# Side-chain replacements in a nanobody against a Rhodococcus cupin

The target was a cupin type-2 domain-containing protein from Rhodococcus.

Target sequence: MPGEVMRRVVTVEVDGRSKIALNEEVSAGSYYQEIWAHDDVDQLGSDPGTEPHATVPAPGQTRFRMVSVPPHSEVQAEVAEIVARGEDVRLVMETDEEGWHRTETLDYVYVLDGPVELLVDDESVVIEPGDTVVQRSTNHAWRNHGDEPIRLLVFMAALR

Starting nanobody (both chains numbered sequentially): QVQLVESGGGSAQPGGSLRLSCAVSGSTDDIKSAGWFRQAPGKQRELVARIFKKSDKTNYADSVKGRFTISRDNGWNTVYLQSNSLKPEDSAVYYCNVEPGDEDSPYTFDYWGQGTQVTVSS

Co-folded model of the target and the binder:
């Protein structure tokens, strides 16, 4: 997918007045880009913000990210290579957006590129660019059947 | 290992119909879902339809809803795609796909057939 530069703008209040705290490019990432992270939504102004964080937020934390979902054919090709070497796929590969997974989070997703298939345990739906998804801590997989990575804009809030 | 062989492709006139079949053979454990995909020259491969074994629920690409129907026999030895009201835009190579049941890995291999050509004249 295009490597267009994504910028973040972050606001702050200083001495009772609103200001622009950041207006900058978001650092590149392989699997996702961290736009902003809060460790305590009740304590604005001293959170870690732009620093890399654990994949899954802990209770009270939120994450705002651009996620890249690679073509499923690339994932399957890598799996086939691992199996051909006699290695355990789980030990060699991390779970990615196309693998089955569940997090204890409420995720709000805006889909920038598509089509992409969202699978849950016994059904699926095809999602188009501009569609939205609310992921309510359920087991799921994203399947990108195309030839280019797709982007999902994701806000995650950990369940309490 | 599962093997998939598509049949039923060919030429049709606009508004016509074709029934695609996918013969499923081999010694795989269980089937999670089966699907039909298509790829036209110069385009990305796209999902056309999927059917889940446990629920029998189906999903269709918007471009084929109401015109195409995915189905299967009781033994899941054959998966079908009934393709009605065909349009020139439906011209593509159609592939059968099977996702087997979970075997202790979140990265389950999909099985693919070799494809069958569908051509709808303009």
């Amino acid at each position: 997918m295009p490597g267009e530069v994504m910028r973040r703008v972050v606001t702050v209040e200083v001495d009772g007045r609103s200001k622009i705290a950041l207006n900058e490019e978001v650092s590149a990432g392989s699997y996702y880009q961290e736009i902003w992270a809060h460790d305590d939504v009740d304590q604005l102004g001293s959170d870690p913000g732009t620093e890399p964080h654990a994949t899954v937020p802990a209770p009270g934390q939120t994450r705002f990210r651009m996620v890249s979902v690679p073509p499923h054919s690339e994932v399957q090709a890598e799996v086939a290579e691992i199996v051909a070497r006699g290695e355990d796929v789980r030990l060699v590969m991390e779970t990615d957006e196309e693998g089955w997974h569940r997090t204890e989070t409420l995720d709000y997703v805006y889909v920038l590129d598509g089509p992409v298939e969202l699978l849950v345990d016994d059904e699926s739906v095809v999602i188009e660019p501009g569609d939205t998804v609310v992921q309510r801590s359920t087991n799921h997989a994203w399947r990108n059947h195309g030839d280019e990575p797709i982007r999902l804009l994701v806000f995650m809030a950990a369940l309490r | 290992q599962v093997q998939l062989v598509e049949s039923g492709g060919g030429s049709a006139q606009p508004g016509g119909s074709l029934r695609l079949s996918c013969a499923v053979s081999g010694s795989t454990d269980d089937i999670k879902s089966a699907g039909w995909f298509r790829q036209a020259p110069g385009k990305q491969r796209e999902l056309v339809a999927r059917i889940f074994k446990k629920s029998d629920k189906t999903n269709y690409a918007d471009s084929v809803k109401g015109r195409f129907t995915i189905s299967r026999d009781n033994g899941w030895n054959t998966v079908y795609l009934q393709s009605n009201s065909l349009k020139p835009e439906d011209s593509a190579v159609y592939y059968c796909n099977v996702e087997p049941g979970d075997e202790d890995s979140p990265y389950t291999f999909d099985y693919w057939g070799q494809g069958t050509q569908v051509t709808v004249s303009s």

All structures were modeled, and every effect on binding is a prediction rather than a measurement.

## Arginine in place of Phe52

Arginine in place of Phe52, in the nanobody's CDR2, was predicted to diminish binding sharply relative to the parent, here the starting design. The phenylalanine had rested against target Asp122, Glu123 and Ser124, whereas the mutant could not be placed reliably. Despite the nearby acids, a flexible cation was apparently a poor substitute for the ring.

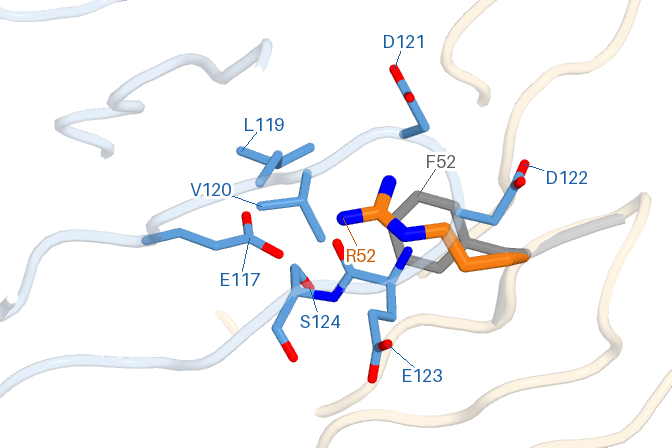
Arginine in place of Phe52, overlaid on the parent's pose near target Asp122, Glu123 and Ser124, with the old side chain gray, the new one orange and target residues blue. The close-ups each come from a single predicted structure, whose polar contacts are dashed; the discussion ignores those that don't recur across predictions.

## Leucine in place of Phe52

With leucine in place of Phe52, computed binding went down steeply. The ring's packing along target Asp122 to Ser124 gave way to an uncertain binding mode. Leucine is also hydrophobic, which suggested that the size or flat shape of phenylalanine mattered.

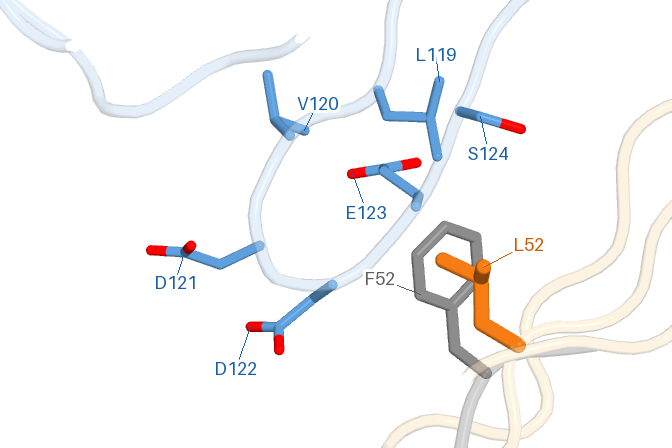
Leucine in place of Phe52, beside target Asp122, Glu123 and Ser124.

## Tryptophan in place of Pro106

Tryptophan in place of Pro106, in CDR3, was predicted to boost binding, and this mutant became the parent. Proline had lain against target Arg90. Tryptophan kept that contact, added packing against Val89 and Gly99, and formed a backbone-to-backbone hydrogen bond with target Trp100. Its larger surface and its backbone NH, which proline lacks, could both have helped.

Elsewhere, binder Phe109 reached target Val83 and binder Asp110 hydrogen-bonded to target His72. Binder Leu47, Asp104 and Tyr107 lost their contacts with target Glu117, Arg90 and Met93, respectively.

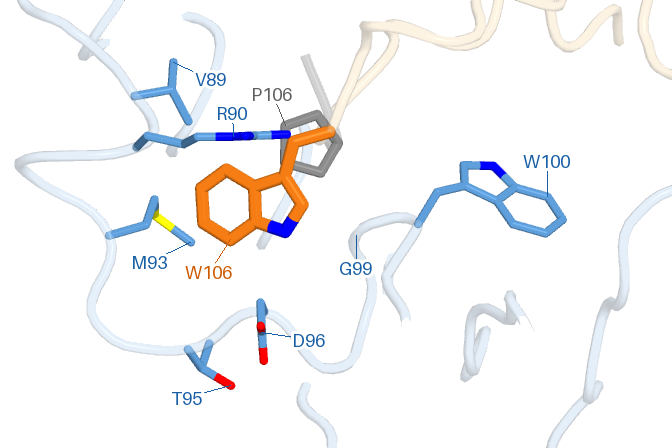
Tryptophan in place of Pro106, with target Val89, Arg90, Gly99 and Trp100.

## Arginine in place of Phe52, alongside Trp106

Arginine in place of Phe52 ranked far lower than the new parent. Once more, removing the ring from target Asp122 to Ser124 left no dependable pose, so the altered CDR3 evidently could not compensate.

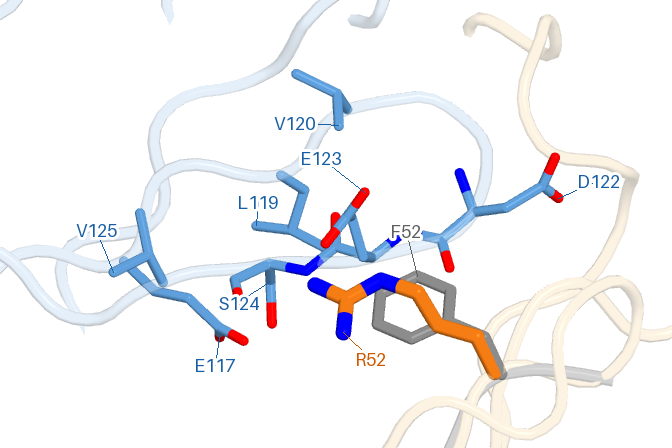
Arginine in place of Phe52, superimposed on the parent's pose near target Asp122, Glu123 and Ser124.

## Tyrosine in place of Ser105

Tyrosine in place of Ser105 left computed binding essentially unchanged, and the parent was retained. This CDR3 serine had only grazed target Trp100, and the larger tyrosine found no consistent partner.

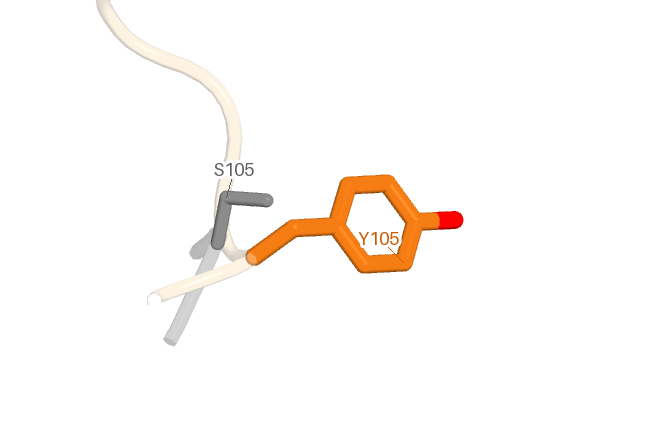
Tyrosine in place of Ser105, with no target residue close enough to draw.

## Tryptophan in place of Arg50

The mutant with tryptophan in place of Arg50 was far inferior by the score. In CDR2, the arginine had formed a salt bridge with target Glu117 and packed against Leu119; with tryptophan, the pose became unreliable. Loss of the charge pair was a likely cause, and the rigid ring may also have fitted poorly.

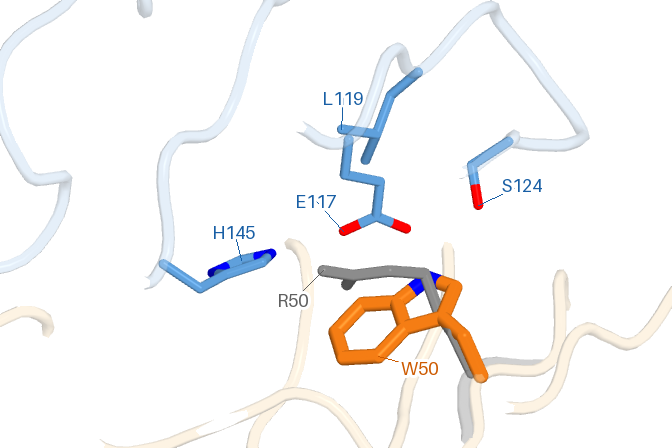
Tryptophan in place of Arg50, overlaid on the parent's pose near target Glu117 and Leu119.

## Glutamate in place of Asp104

Glutamate in place of Asp104 ranked level with the parent and was not adopted. The CDR3 aspartate had made only marginal contact with target Arg90. Lengthening the acidic side chain produced no salt bridge or other lasting contact.

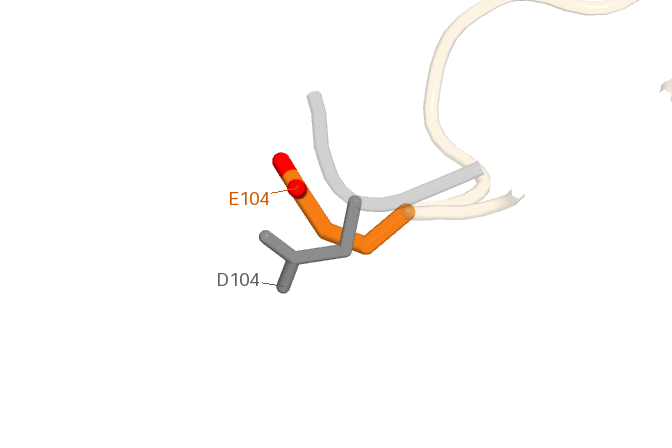
Glutamate in place of Asp104, with no target residue within drawing range.

## Glycine in place of Ser105

Glycine in place of Ser105 had no appreciable effect on predicted binding and was set aside. Serine had brushed target Trp100, and glycine brushed both Trp100 and Arg90. The side chain appeared dispensable.

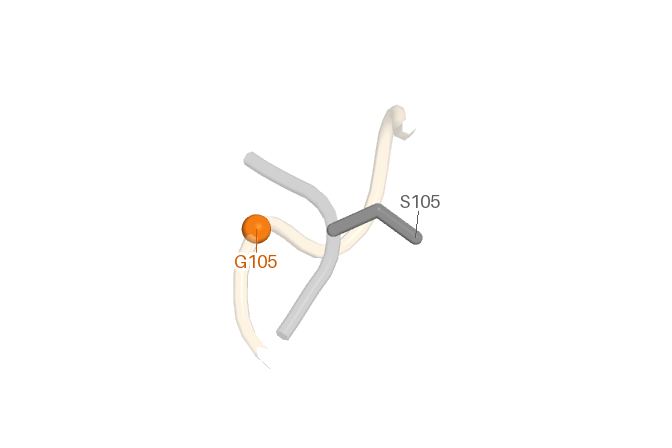
Glycine in place of Ser105, with no target residue near enough to show.

## Threonine in place of Phe109

Computed binding went down with threonine in place of Phe109. This CDR3 ring had covered Val79, Ala80 and Val83 in a helical region of the target, while threonine only skimmed Gln76. Packing of binder Trp106 on target Val89 and of binder Lys32 on target Asp121 was also lost. A small, polar side chain probably suited this hydrophobic patch poorly.

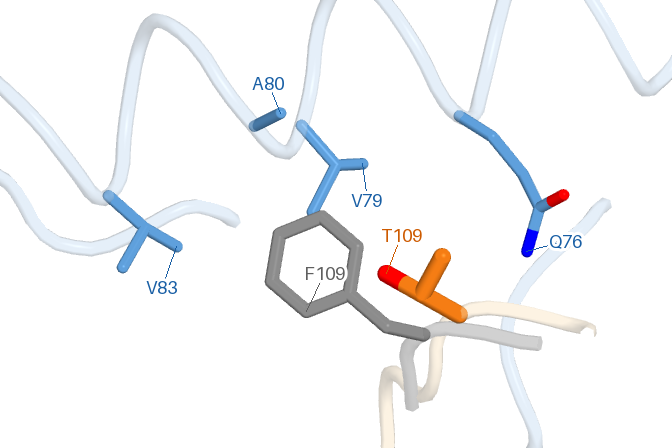
Threonine in place of Phe109, facing target Gln76, Val79, Ala80 and Val83.

## Alanine in place of Pro100

Alanine in place of the binder's Pro100 was superior by the score, and the mutant became the parent. Neither residue made steady contact with the target, so the effect was presumably indirect, perhaps through a less constrained CDR3 backbone.

Binder Thr108 gained a hydrogen bond to target Arg143, and binder Leu47 regained its packing on target Glu117. In exchange, binder Gln44 lost a hydrogen bond to target Asp147, and binder Lys32 and Phe109 stopped packing on target Asp121 and Ala80, respectively.

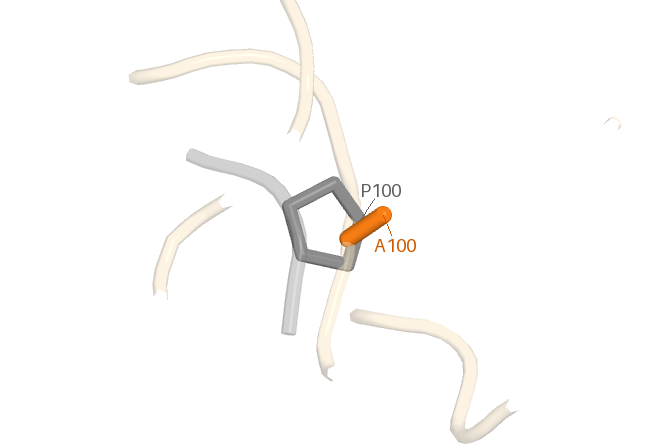
Alanine in place of binder Pro100, with no target residue close enough to draw.

## Glutamate in place of Ser55

Glutamate in place of Ser55 ranked lower than the parent, which now carried Ala100 and Trp106. The CDR2 serine had hydrogen-bonded to the backbone of target Asp122, whereas glutamate held no stable contact. Besides losing that bond, the replacement probably brought an unfavorable negative charge near target Asp122 and Glu123.

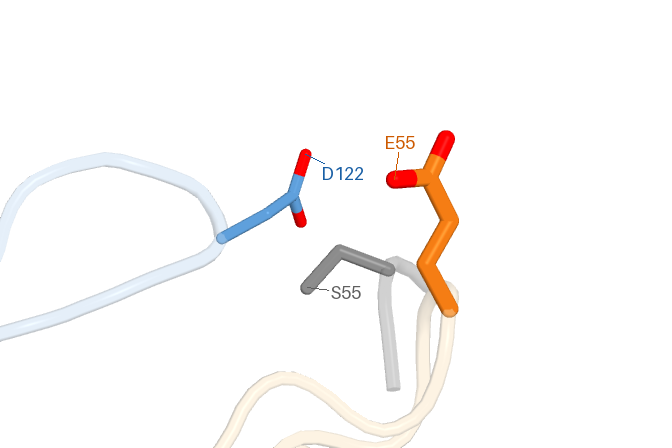
Glutamate in place of Ser55, near target Asp122.

## Phenylalanine in place of Tyr107

Phenylalanine in place of Tyr107 was comparable by the score, so the parent stood. The CDR3 tyrosine had packed against target Val89, and phenylalanine reached Val79 as well. The hydroxyl seemed unnecessary on this nonpolar surface.

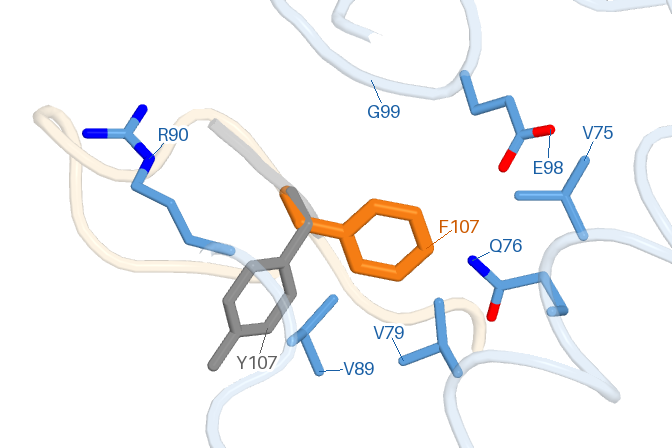
Phenylalanine in place of Tyr107, beside target Val79 and Val89.

## Leucine in place of Phe109

With leucine in place of Phe109, computed binding held steady and the parent was kept. Phenylalanine had packed on target Val79 and Val83, but leucine touched Gln76 and Val79 only lightly. Binder Tyr107 picked up the contact with Val83, which may have offset the loss.

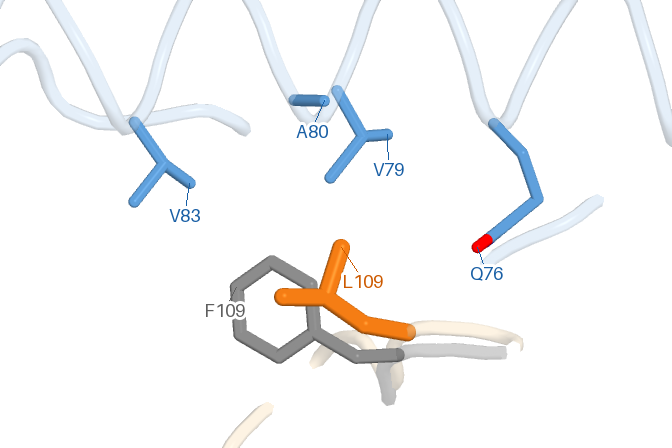
Leucine in place of Phe109, with target Gln76, Val79 and Val83.

## Glycine in place of Ser105, alongside Ala100

Glycine in place of Ser105 ranked about the same as the Ala100 parent and was not carried forward. Both serine and glycine merely grazed target Trp100, consistent with a peripheral position.

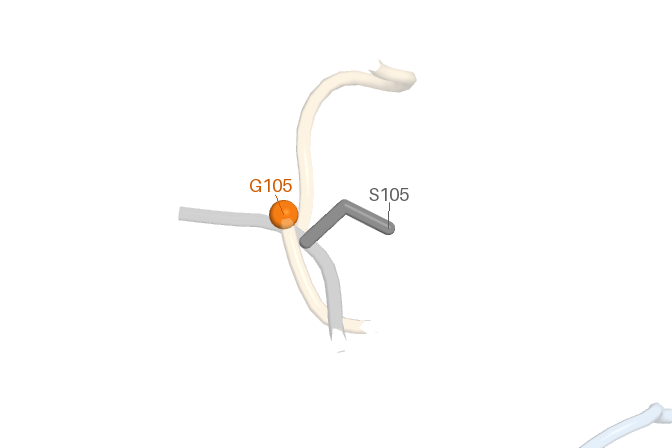
Glycine in place of Ser105, with no target residue within drawing range.

## Proline in place of Arg50

Proline in place of Arg50 was predicted to diminish binding greatly. Arginine's packing and salt bridge with target Glu117 were reduced to faint contacts with Glu117 and Ser124. Binder Asn59 also lost its packing on target Ser124, and its hydrogen bond shifted to that residue's backbone. Proline may have distorted the binder's strand, but the missing positive charge was the feature it shared with tryptophan at this position.

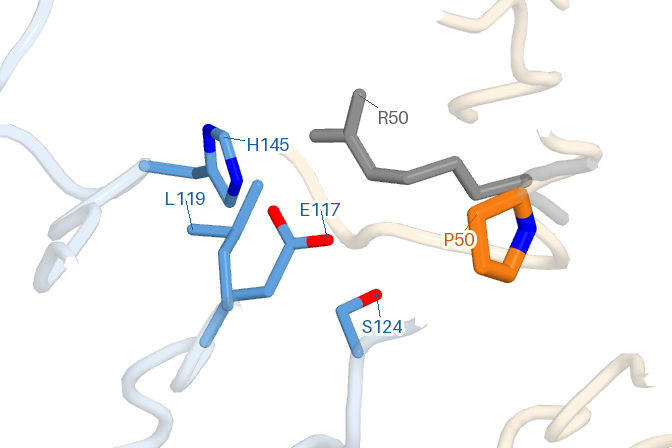
Proline in place of Arg50, near target Glu117, Leu119 and Ser124.

## Lysine in place of Asn59

The mutant with lysine in place of Asn59 ranked far lower. The CDR2 asparagine had packed against target Ser124 and hydrogen-bonded to it, while lysine only skirted Ser124, Val125 and Val126. Binder Leu47 also lost contact with target Glu117. The long, charged side chain apparently could not reproduce the close fit of the short amide.

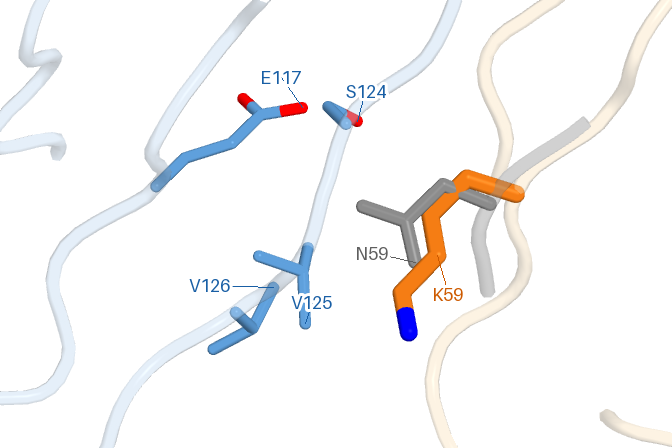
Lysine in place of Asn59, along target Ser124, Val125 and Val126.

## Tyrosine in place of Phe109

Tyrosine in place of Phe109 made little difference to predicted binding and was not retained. Packing on target Val79 and Val83 loosened to slight contact with those residues and Gln76. The contacts alone did not explain why this was tolerated, although tyrosine, like leucine, offers more nonpolar bulk than threonine.

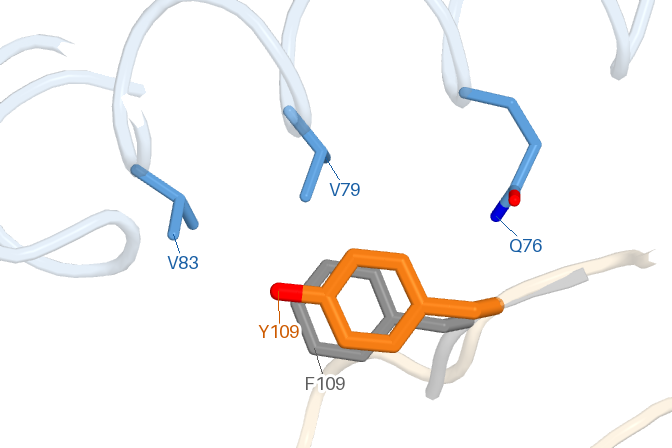
Tyrosine in place of Phe109, facing target Gln76, Val79 and Val83.

## Tryptophan in place of Tyr107

Tryptophan in place of Tyr107 ranked alongside the parent, which remained in place. Tyrosine had packed only on target Val89, whereas tryptophan also covered Val75, Val79, Glu98 and Gly99. The broader contact brought no computed advantage.

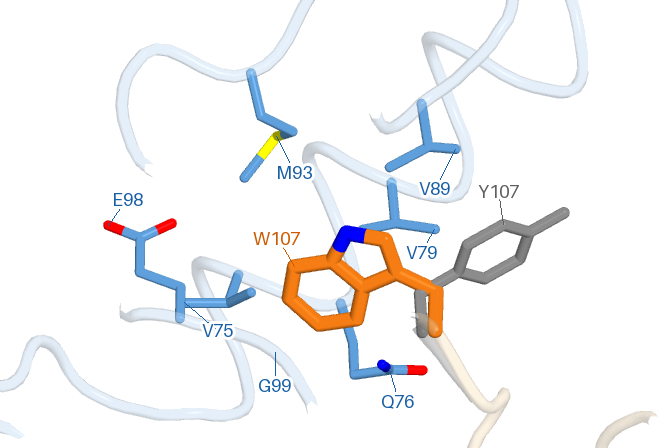
Tryptophan in place of Tyr107, among target Val75, Val79, Val89, Glu98 and Gly99.

## Final design and the target's preferences

The best design carried alanine in place of Pro100 and tryptophan in place of Pro106. It ranked far higher than the starting nanobody, and its interface was predicted with moderate confidence.

Final sequence: QVQLVESGGGSAQPGGSLRLSCAVSGSTDDIKSAGWFRQAPGKQRELVARIFKKSDKTNYADSVKGRFTISRDNGWNTVYLQSNSLKPEDSAVYYCNVEAGDEDSWYTFDYWGQGTQVTVSS

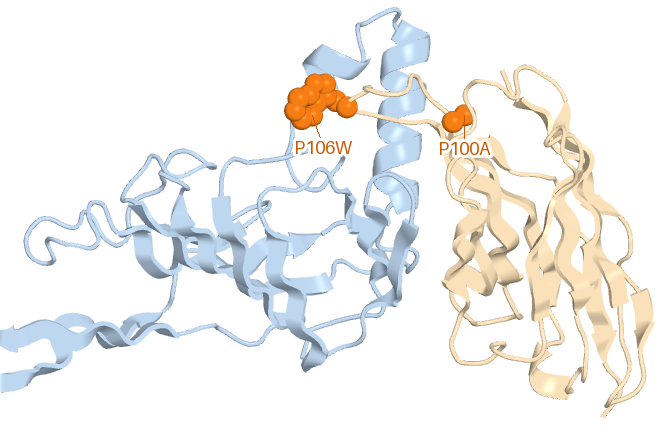
The final complex, with the target pale blue, the binder pale orange and the replaced side chains, Ala100 and Trp106, as orange spheres.

The predictions favored preserving the CDR2 residues that met the acidic stretch from target Glu117 to Ser124. These were the positively charged Arg50 opposite Glu117, the aromatic Phe52 across Leu119 and Asp122 to Ser124, the small hydrogen-bonding Ser55 at the Asp122 backbone, and the short amide of Asn59 at Ser124. Salt bridges from binder Lys57 to target Glu123 and from binder Glu99 to target Arg143 were present in the final model but were not tested.

In CDR3, the predictions favored alanine over proline at position 100 and tryptophan over proline at 106, where the contact that persisted was the backbone hydrogen bond to target Trp100. Against the hydrophobic patch of target Val79, Val83 and Val89, each aromatic residue tried served equally at binder position 107, as did phenylalanine, tyrosine and leucine at 109. The replacements at 104 and 105 were neutral.

The changes to avoid, by these predictions, were removing the charge at binder position 50 or the ring at 52, and introducing an acid at 55, a long cation at 59 or a small polar residue at 109. Positive charge was no general remedy for this acidic surface: it was favored where it formed a specific salt bridge, and disfavored where it displaced a well-fitted neutral side chain.